# Reshaping a minibinder against a Streptomyces heme-binding protein

The starting design is a 93-residue minibinder that lays several β-strands and a loop across a patch of helices and loops on its target, a heme-binding protein from Streptomyces. All structures and binding outcomes here are predictions from a modelled interface, not measurements.

Target sequence: MSTTSATAPLTTADAEALVAAAGRAAEAAGVTVSVTVLDAGGHPLTFRRDDRAVLISGETSTRKAYTALQLNAPTADLVDAVQPGAPFHTLPTALDRPLLFIAGGVPVRRDGRLIGAIGVGGGAPEQDHDFATAAVEALV

Starting binder sequence: GRKVRAEVLVPRSDLPAGYSIRSIVYTDDDLRIYGRVEVETSVEPVDDDTARITLTSEVEFDGDNVSFFFVIKDANGKKLAQATVTVRVEADD

Modelled complex:
């Protein structure tokens, strides 16, 4: 029929909800973080840095989001694939825009389609991944 | 989506108590955008020394080959084994 908008793009409201959910998960764990949300084109929609988050976390959250977007996979799943002797060992230096293969980047999907990505930095890599995952799972 | 499956035999010494397996699936054509799809991983003993790892996924692509890459780690996160398995995808029923 005339309403086939099942795959809506990631909106600013979606991005703010993602940031809020990741921030809540981090706060519950006692961890300060930065959170970046990118749309499907890799353009920033929302960024949030906790007041006490480590300085580098802003940049790492952004690069994790970008990496998850470009490779359509959580960065946690890619860490081993880029190690020496692994199939994508040259990938970290393959693009002009730097990739960061540290856990904490997660694709955002709607109806199976990649519509953006979230990146979390500031905690341990596994924590950052969990915060990003919680945010994506909370998005409707 | 097209269903793909790979099986790998590994020594059971690579699967100590508390092990984990992480897997990805990708196409072999180029470094073009790889779709991440859910990879199901199961492990069955074959005999006292050997186990079978089965990797399955549903992929949406028109290419000829799909590869699985997996890593087995112990409870402390130490890498015990890794492998890449390439499956030629033909017209499956």
């Amino acid at each position: 029929m005339s309403t086939t908008s099942a795959t809506a793009p990631l909106t600013t409201a979606d991005a703010e909800a993602l940031v809020a959910a990741a921030g809540r998960a981090a706060e519950a764990a006692g961890v300060t973080v930065s959170v970046t949300v990118l749309d499907a084109g890799g353009h920033p929609l929302t960024f949030r840095r906790d007041d006490r988050a480590v300085l580098i976390s802003g940049e790492t959250s952004t690069r994790k989001a970008y990496t998850a977007l470009q490779l359509n996979a959580p960065t946690a799943d890619l860490v081993d694939a880029v190690q020496p002797g692994a199939p994508f060992h040259t990938l970290p230096t393959a693009l002009d825009r730097p990739l960061l293969f540290i856990a904490g980047g997660v694709p955002v999907r709607r109806d199976g389609r990649l519509i953006g990505a979230i990146g979390v930095g500031g905690g341990a890599p596994e924590q950052d991944h969990d915060f990003a995952t919680a945010a994506v799972e909370a998005l409707v | 989506g097209r269903k793909v499956r790979a099986e790998v035999l590994v020594p059971r010494s690579d699967l100590p108590a508390g092990y984990s397996i992480r897997s990805i699936v990708y196409t072999d054509d180029d470094l073009r955008i790889y779709g991440r799809v859910e990879v199901e991983t199961s492990v069955e003993p074959v005999d006292d020394d050997t186990a079978r790892i089965t990797l399955t996924s549903e992929v949406e692509f028109d290419g000829d080959n799909v590869s699985f890459f997996f890593v087995i780690k112990d409870a402390n996160g130490k890498k015990l084994a890794q492998a890449t398995v390439t499956v030629r995808v033909e017209a499956d029923d």

On the binder's second strand, Arg22 hydrogen-bonds to the backbone of target Ala76, and Ile24 rests against target Asp77. Binder Tyr26 and Leu31, on the second and third strands, both meet target Phe88. From a loop, binder Arg36 makes a backbone-to-backbone hydrogen bond with target Asn72 and a salt bridge with target Asp77.

On the binder's sixth strand, Phe69 covers target Asp80, Ala81, Ala86 and Pro87, while binder Val71 leans on that aspartate and binder Lys73 pairs with its charge. Gln82, on the binder's seventh strand, hydrogen-bonds to the backbone of target Gly85.

## Round 1: lysine in place of Arg32, serine in place of Arg36

This variant is predicted to bind better than the start. Binder position 36 gives up its salt bridge and its bond to target Asn72, and serine instead hydrogen-bonds to target Asp77 through both backbone and side chain. Binder Arg22 loses its bond to target Ala76. Position 32 has no lasting contact before or after, so serine is the likelier contributor, though the two are not tested apart. Both substitutions carry forward.

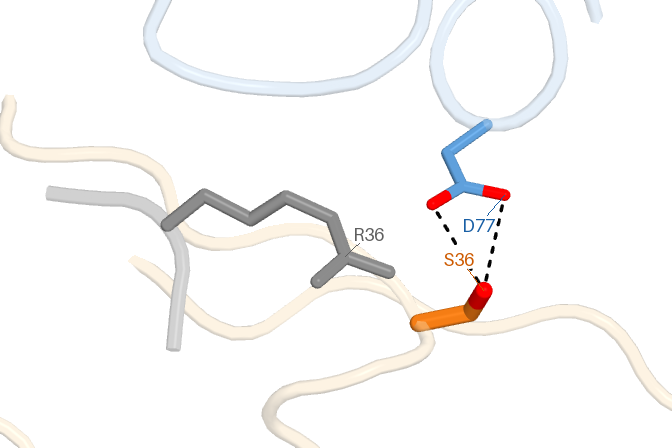
Serine (orange) in place of binder Arg36 (gray) beside target Asp77 (blue), with the old binder laid onto the new pose. Dashes in these pictures mark polar contacts in a single prediction; the text follows the consensus of the predictions, so the two can differ.

## Round 2: aspartate in place of Gly35, asparagine in place of Ser36, leucine in place of Phe69

Predicted binding is far weaker than for the best design so far, and the variant has no reliable placement on the target. Leucine probably covers less of target Ala81, Ala86 and Pro87 than the flat ring does. In the binder's loop, the new aspartate could repel target Asp77 just as serine's hydroxyl is removed. The round 1 design stays.

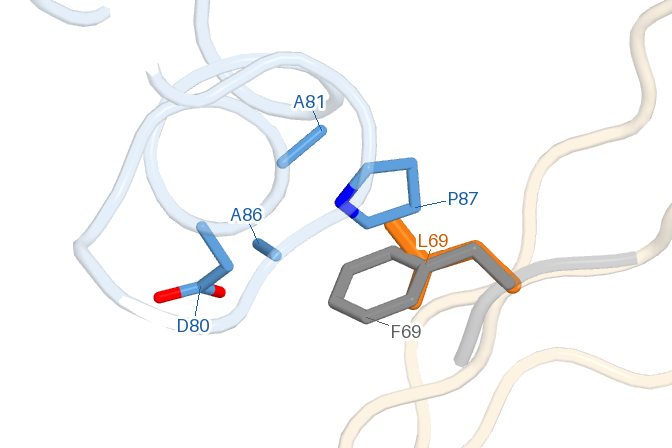
Leucine in place of binder Phe69, laid onto the earlier pose near target Asp80, Ala81, Ala86 and Pro87.

## Round 3: glutamate in place of Tyr34, asparagine in place of Val37, glutamine in place of Phe69

The combination is computed to be strongly unfavorable and is dropped. Binder Tyr34 and Val37 only graze target Asn72 and Asp77, respectively, so suspicion falls on position 69, where a polar amide would face a largely nonpolar patch. With no trustworthy model of the complex, that remains an inference.

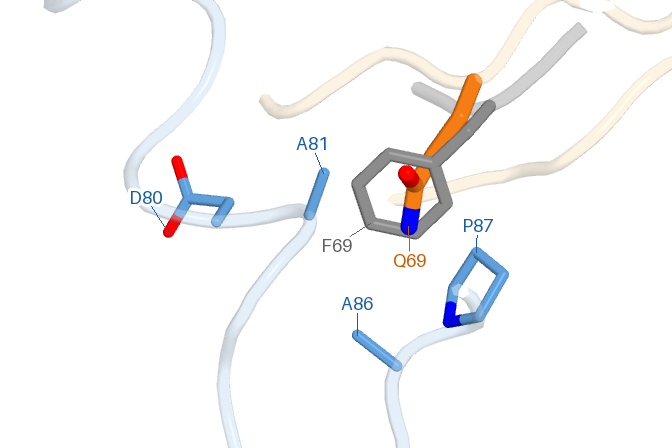
Glutamine in place of binder Phe69, with target Asp80, Ala81, Ala86 and Pro87.

## Round 4: asparagine in place of Arg22, proline in place of Gly35

This pair is predicted to bind far worse, with no clear docking position. In the best design so far, binder Arg22 lies along target Ala76 and Asp77 and forms salt bridges with target Asp77 and Glu126. Short, neutral asparagine cannot supply those bridges, and proline may deny the loop a conformation that glycine allows. Neither is kept.

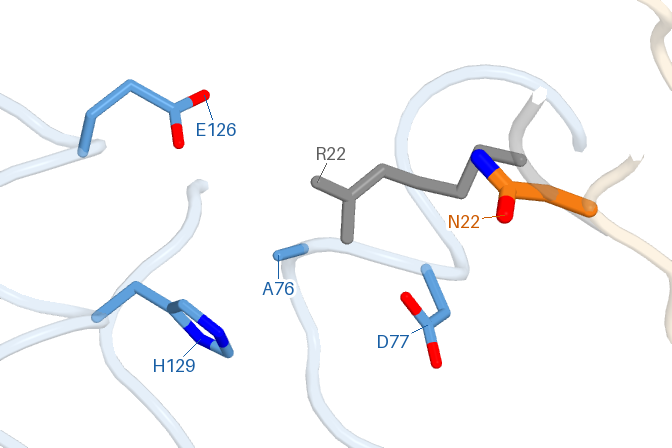
Asparagine in place of binder Arg22, with target Ala76, Asp77, Glu126 and His129.

## Round 5: isoleucine in place of Leu31, proline in place of Ser36

Predicted binding is weaker. Binder residue 31 shifts from target Phe88 to target Leu71. Proline still touches target Asp77 but, having neither a backbone NH nor a hydroxyl, cannot donate serine's hydrogen bonds. Either change could account for the decline, and the round 1 design stands.

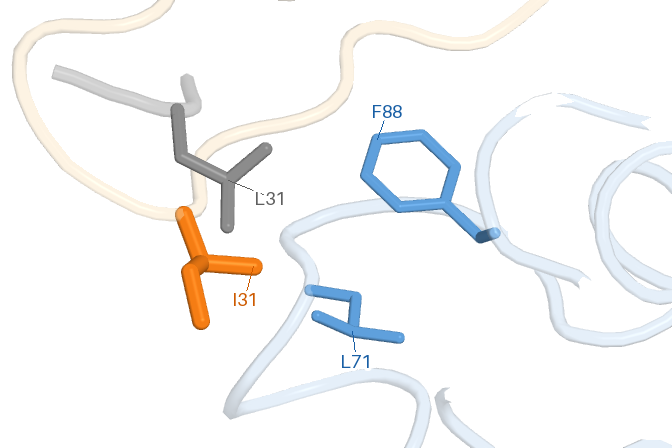
Isoleucine in place of binder Leu31, with target Leu71 and Phe88.

## Round 6: isoleucine in place of Tyr26, alanine in place of Leu31, lysine in place of Glu38

These substitutions are computed to be highly unfavorable, and the binder's placement becomes uncertain. Binder Tyr26 lies against target Pro87 and Phe88, with binder Leu31 also against Phe88, so shrinking both probably uncovers that ring. Binder Glu38 only brushes target Arg109, although lysine would bring like charges together. The set is discarded.

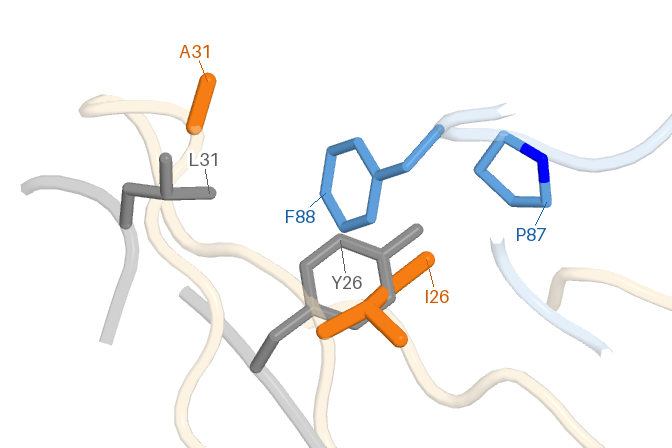
Isoleucine and alanine in place of binder Tyr26 and Leu31, with target Pro87 and Phe88.

## Round 7: threonine in place of Ile33, leucine in place of Glu58, serine in place of Lys79

Predicted binding is stronger. On the binder's third strand, threonine keeps the backbone hydrogen bond to target Asn72 but gives up isoleucine's packing against target Leu71, Leu78 and Phe88. Meanwhile binder Ile24 reaches target Leu78, and binder Arg22 regains its bond to target Ala76, suggesting that the sheet settles a little differently.

In the binder's loops, position 58 stays out of contact and Ser79 just grazes target Asp80. The contacts do not single out a cause, and all three substitutions pass into the best design so far.

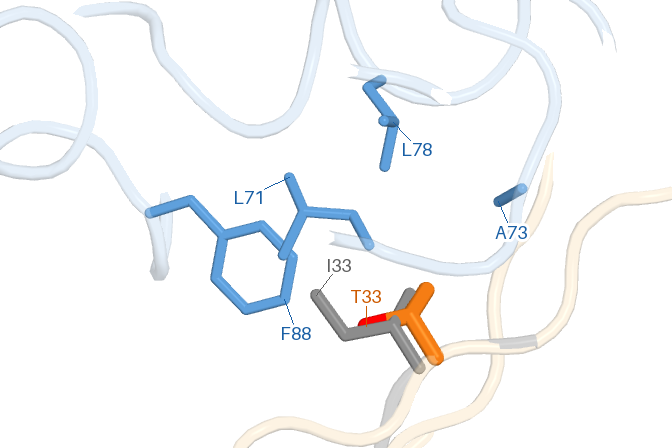
Threonine in place of binder Ile33, with target Leu71, Ala73, Leu78 and Phe88.

## Round 8: tryptophan in place of Tyr26, threonine in place of Lys32, lysine in place of Ser36

The variant is predicted to bind far worse than the round 7 design, which stays. Tryptophan still meets target Pro87 and Phe88, and threonine gains contact with target Asn72. Lysine keeps the backbone bond to target Asp77 but loses the side-chain one, while binder Arg22 lets go of target Ala76 and its salt bridge with Asp77. These changes do not clearly explain so large a drop.

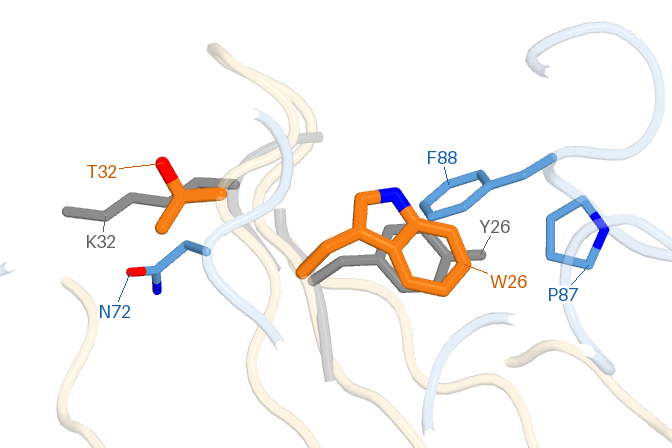
Tryptophan and threonine in place of binder Tyr26 and Lys32, with target Asn72, Pro87 and Phe88.

## Round 9: arginine in place of Gly35, lysine in place of Ser36, tyrosine in place of Thr84

Predicted binding is much weaker, and no dependable complex emerges. Positive charges near target Asp77 might seem attractive, but long side chains may crowd this binder loop. On the seventh strand, tyrosine also adds bulk where binder Thr84 only skims target Pro87. None carries forward.

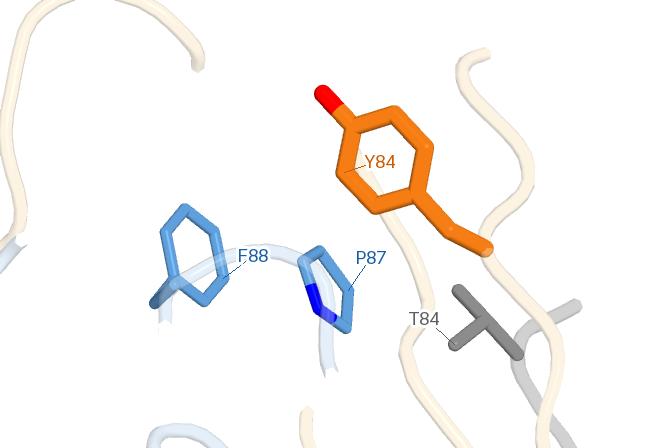
Tyrosine in place of binder Thr84, with target Pro87 and Phe88.

## Round 10: tyrosine in place of Arg22, glutamine in place of Thr33

The pair is computed to be very unfavorable and is set aside. Tyrosine cannot reproduce binder Arg22's salt bridge with target Asp77, and the longer glutamine may disturb the third strand where its backbone bonds to target Asn72. The modelled placement is too uncertain to distinguish these possibilities.

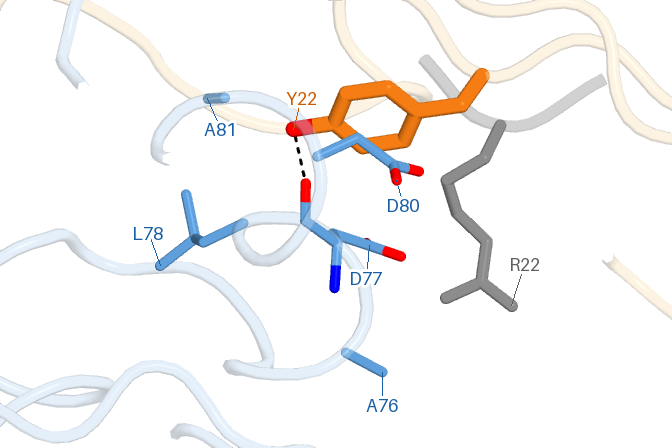
Tyrosine in place of binder Arg22, with target Ala76, Asp77, Leu78, Asp80 and Ala81.

## Round 11: valine in place of Tyr26, asparagine in place of Ser36, leucine in place of Phe69

This design is predicted to bind much worse and finds no convincing seat on the target. Both binder rings that touch target Pro87 become smaller aliphatic groups, plausibly leaving gaps along that loop, and the hydroxyl that bonds to target Asp77 goes too. The round 7 design remains.

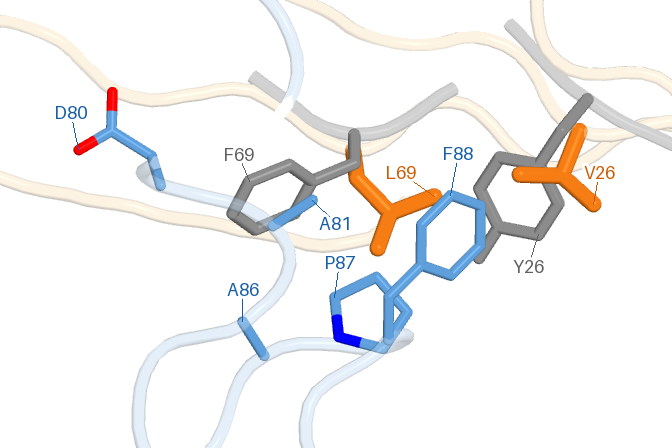
Leucine and valine in place of binder Phe69 and Tyr26, laid onto the earlier pose near target Asp80, Ala81, Ala86, Pro87 and Phe88.

## Round 12: lysine in place of Ser36, valine in place of Phe69, asparagine in place of Val71

Predicted binding is far weaker, with no well-defined arrangement of the two proteins. Valine is probably too short to span target Ala81, Ala86 and Pro87. The other substitutions alter the binder's contacts with target Asp77 and Asp80 at the same time, so the blame may be shared. All are dropped.

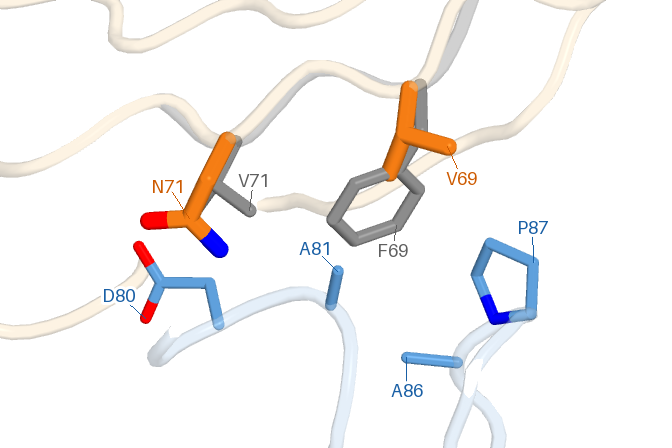
Valine and asparagine in place of binder Phe69 and Val71, laid onto the earlier pose near target Asp80, Ala81, Ala86 and Pro87.

## Round 13: histidine in place of Gly35, alanine in place of Ser36 and Ser79

The set is computed to be strongly unfavorable and is not kept. Binder Ala36 has no hydroxyl for target Asp77, histidine may not fit where glycine skirts target Ala73, Pro74 and Asp77, and binder Ser79 has little contact to lose. No reliable complex is available to check this reading.

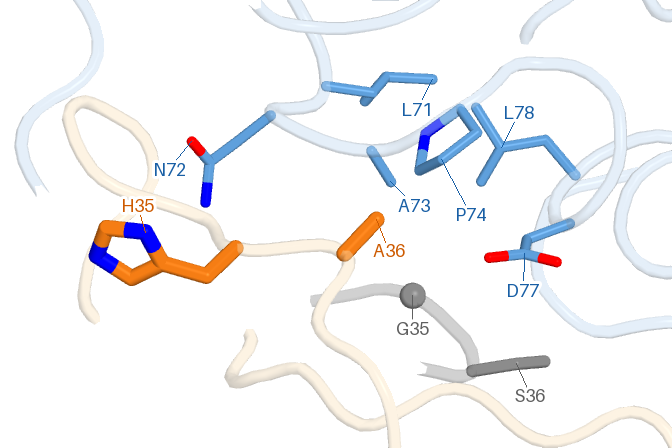
Alanine and histidine in place of binder Ser36 and Gly35, laid onto the earlier pose near target Asn72, Ala73, Pro74 and Asp77.

## Round 14: phenylalanine in place of Ile24, asparagine in place of Gln82

This variant is predicted to bind far worse, and its position is unresolved. Binder Ile24 nestles among target Asp77, Leu78 and Phe88, where a rigid ring may be too large. Binder Gln82 by now makes only glancing contact with target Gly85 and Ala86, so shortening it seems the lesser suspect. The round 7 design holds.

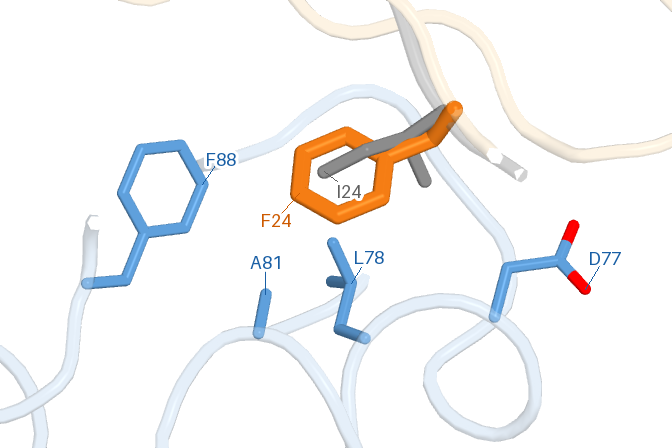
Phenylalanine in place of binder Ile24, with target Asp77, Leu78, Ala81 and Phe88.

## Round 15: tyrosine in place of Ser36, Phe69 and Val71

The three tyrosines are together computed to be favorable. Binder Tyr36 keeps the backbone hydrogen bond to target Asp77 and replaces serine's side-chain bond with packing. Binder Tyr69 preserves the aromatic cover over target Ala81, Ala86 and Pro87 but leaves target Asp80, which binder Tyr71 now both touches and hydrogen-bonds.

The third strand also engages more closely: binder Lys32 meets target Asn72, and binder Thr33 rests on target Ala73 and forms a backbone-to-backbone bond with target Leu71. These gains apparently outweigh binder Arg22's lost contact with target Ala76 and lost salt bridge with Asp77. All three substitutions are kept, with no way to credit one alone.

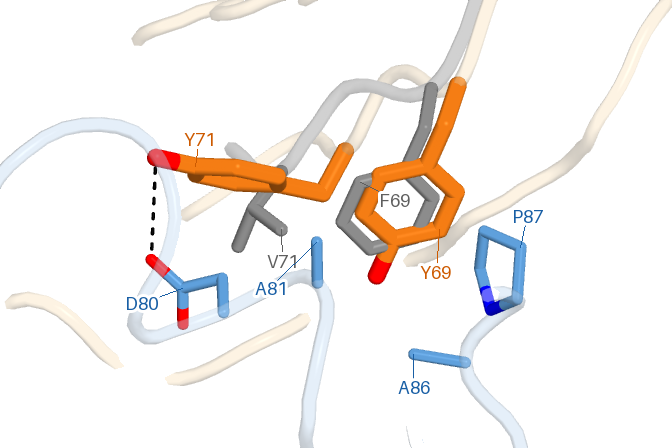
Tyrosine in place of binder Phe69 and Val71, with target Asp80, Ala81, Ala86 and Pro87.

## Round 16: lysine in place of Leu31, tyrosine in place of Lys32, glutamine in place of Lys73

Predicted binding is much weaker than for the round 15 design, and the binder cannot be placed with confidence. Lysine puts a charge where binder Leu31 meets the nonpolar target Phe88 and Leu91, and glutamine removes the salt bridge to target Asp80. Both seem costly, while tyrosine's effect beside target Asn72 is unclear. The variant is discarded.

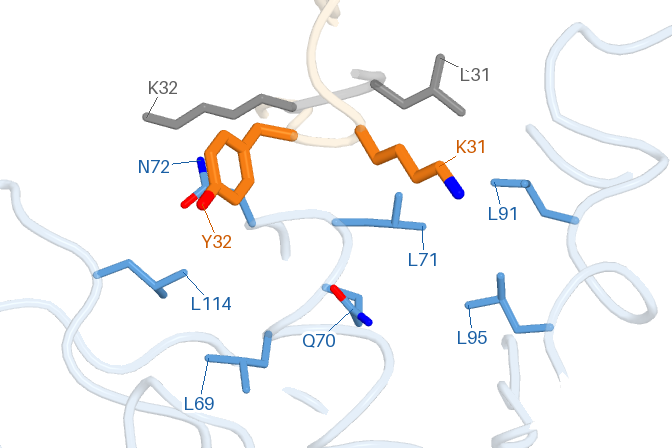
Tyrosine and lysine in place of binder Lys32 and Leu31, laid onto the earlier pose near target Leu71, Asn72, Leu91 and Leu95.

## The final design

The best design overall comes from round 15 and is predicted to bind far better than the start. Its new residues are Lys32, Thr33, Tyr36, Leu58, Tyr69, Tyr71 and Ser79.

Final binder sequence: GRKVRAEVLVPRSDLPAGYSIRSIVYTDDDLKTYGYVEVETSVEPVDDDTARITLTSLVEFDGDNVSFYFYIKDANGKSLAQATVTVRVEADD

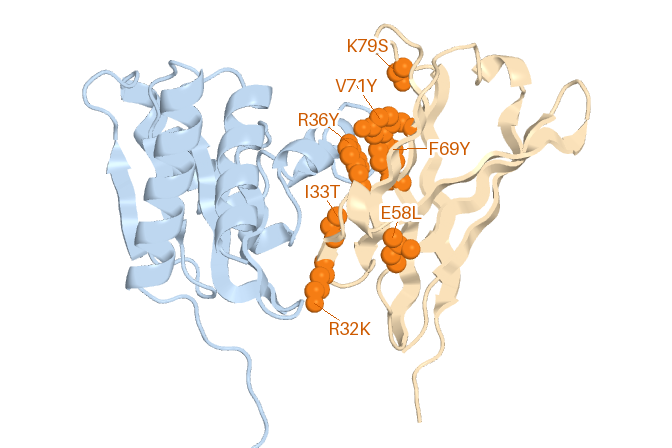
The final complex, with the target pale blue, the binder pale orange and side chains that differ from the start as orange spheres.

## What this target wants from a binder

The predictions favor nonpolar cover for the target's Ala86, Pro87 and Phe88 loop: tyrosine at binder position 26, phenylalanine or tyrosine at 69, isoleucine at 24 and leucine at 31. They also favor polar partners for the target's aspartates, with binder Tyr71 and Lys73 at Asp80, and serine or tyrosine at binder position 36 bonding through its backbone to Asp77. Binder Lys32 and Thr33 hold the third strand against target Leu71, Asn72 and Ala73.

Because every round combines substitutions, the cautions are tentative. Predicted binding is weaker in every variant that removes the ring at binder position 26 or 69, enlarges Ile24, shrinks or charges Leu31, or replaces Gly35. The same holds for lysine, asparagine, proline or alanine at binder position 36, and for replacing binder Arg22, even though the final design does without that residue's salt bridge to target Asp77.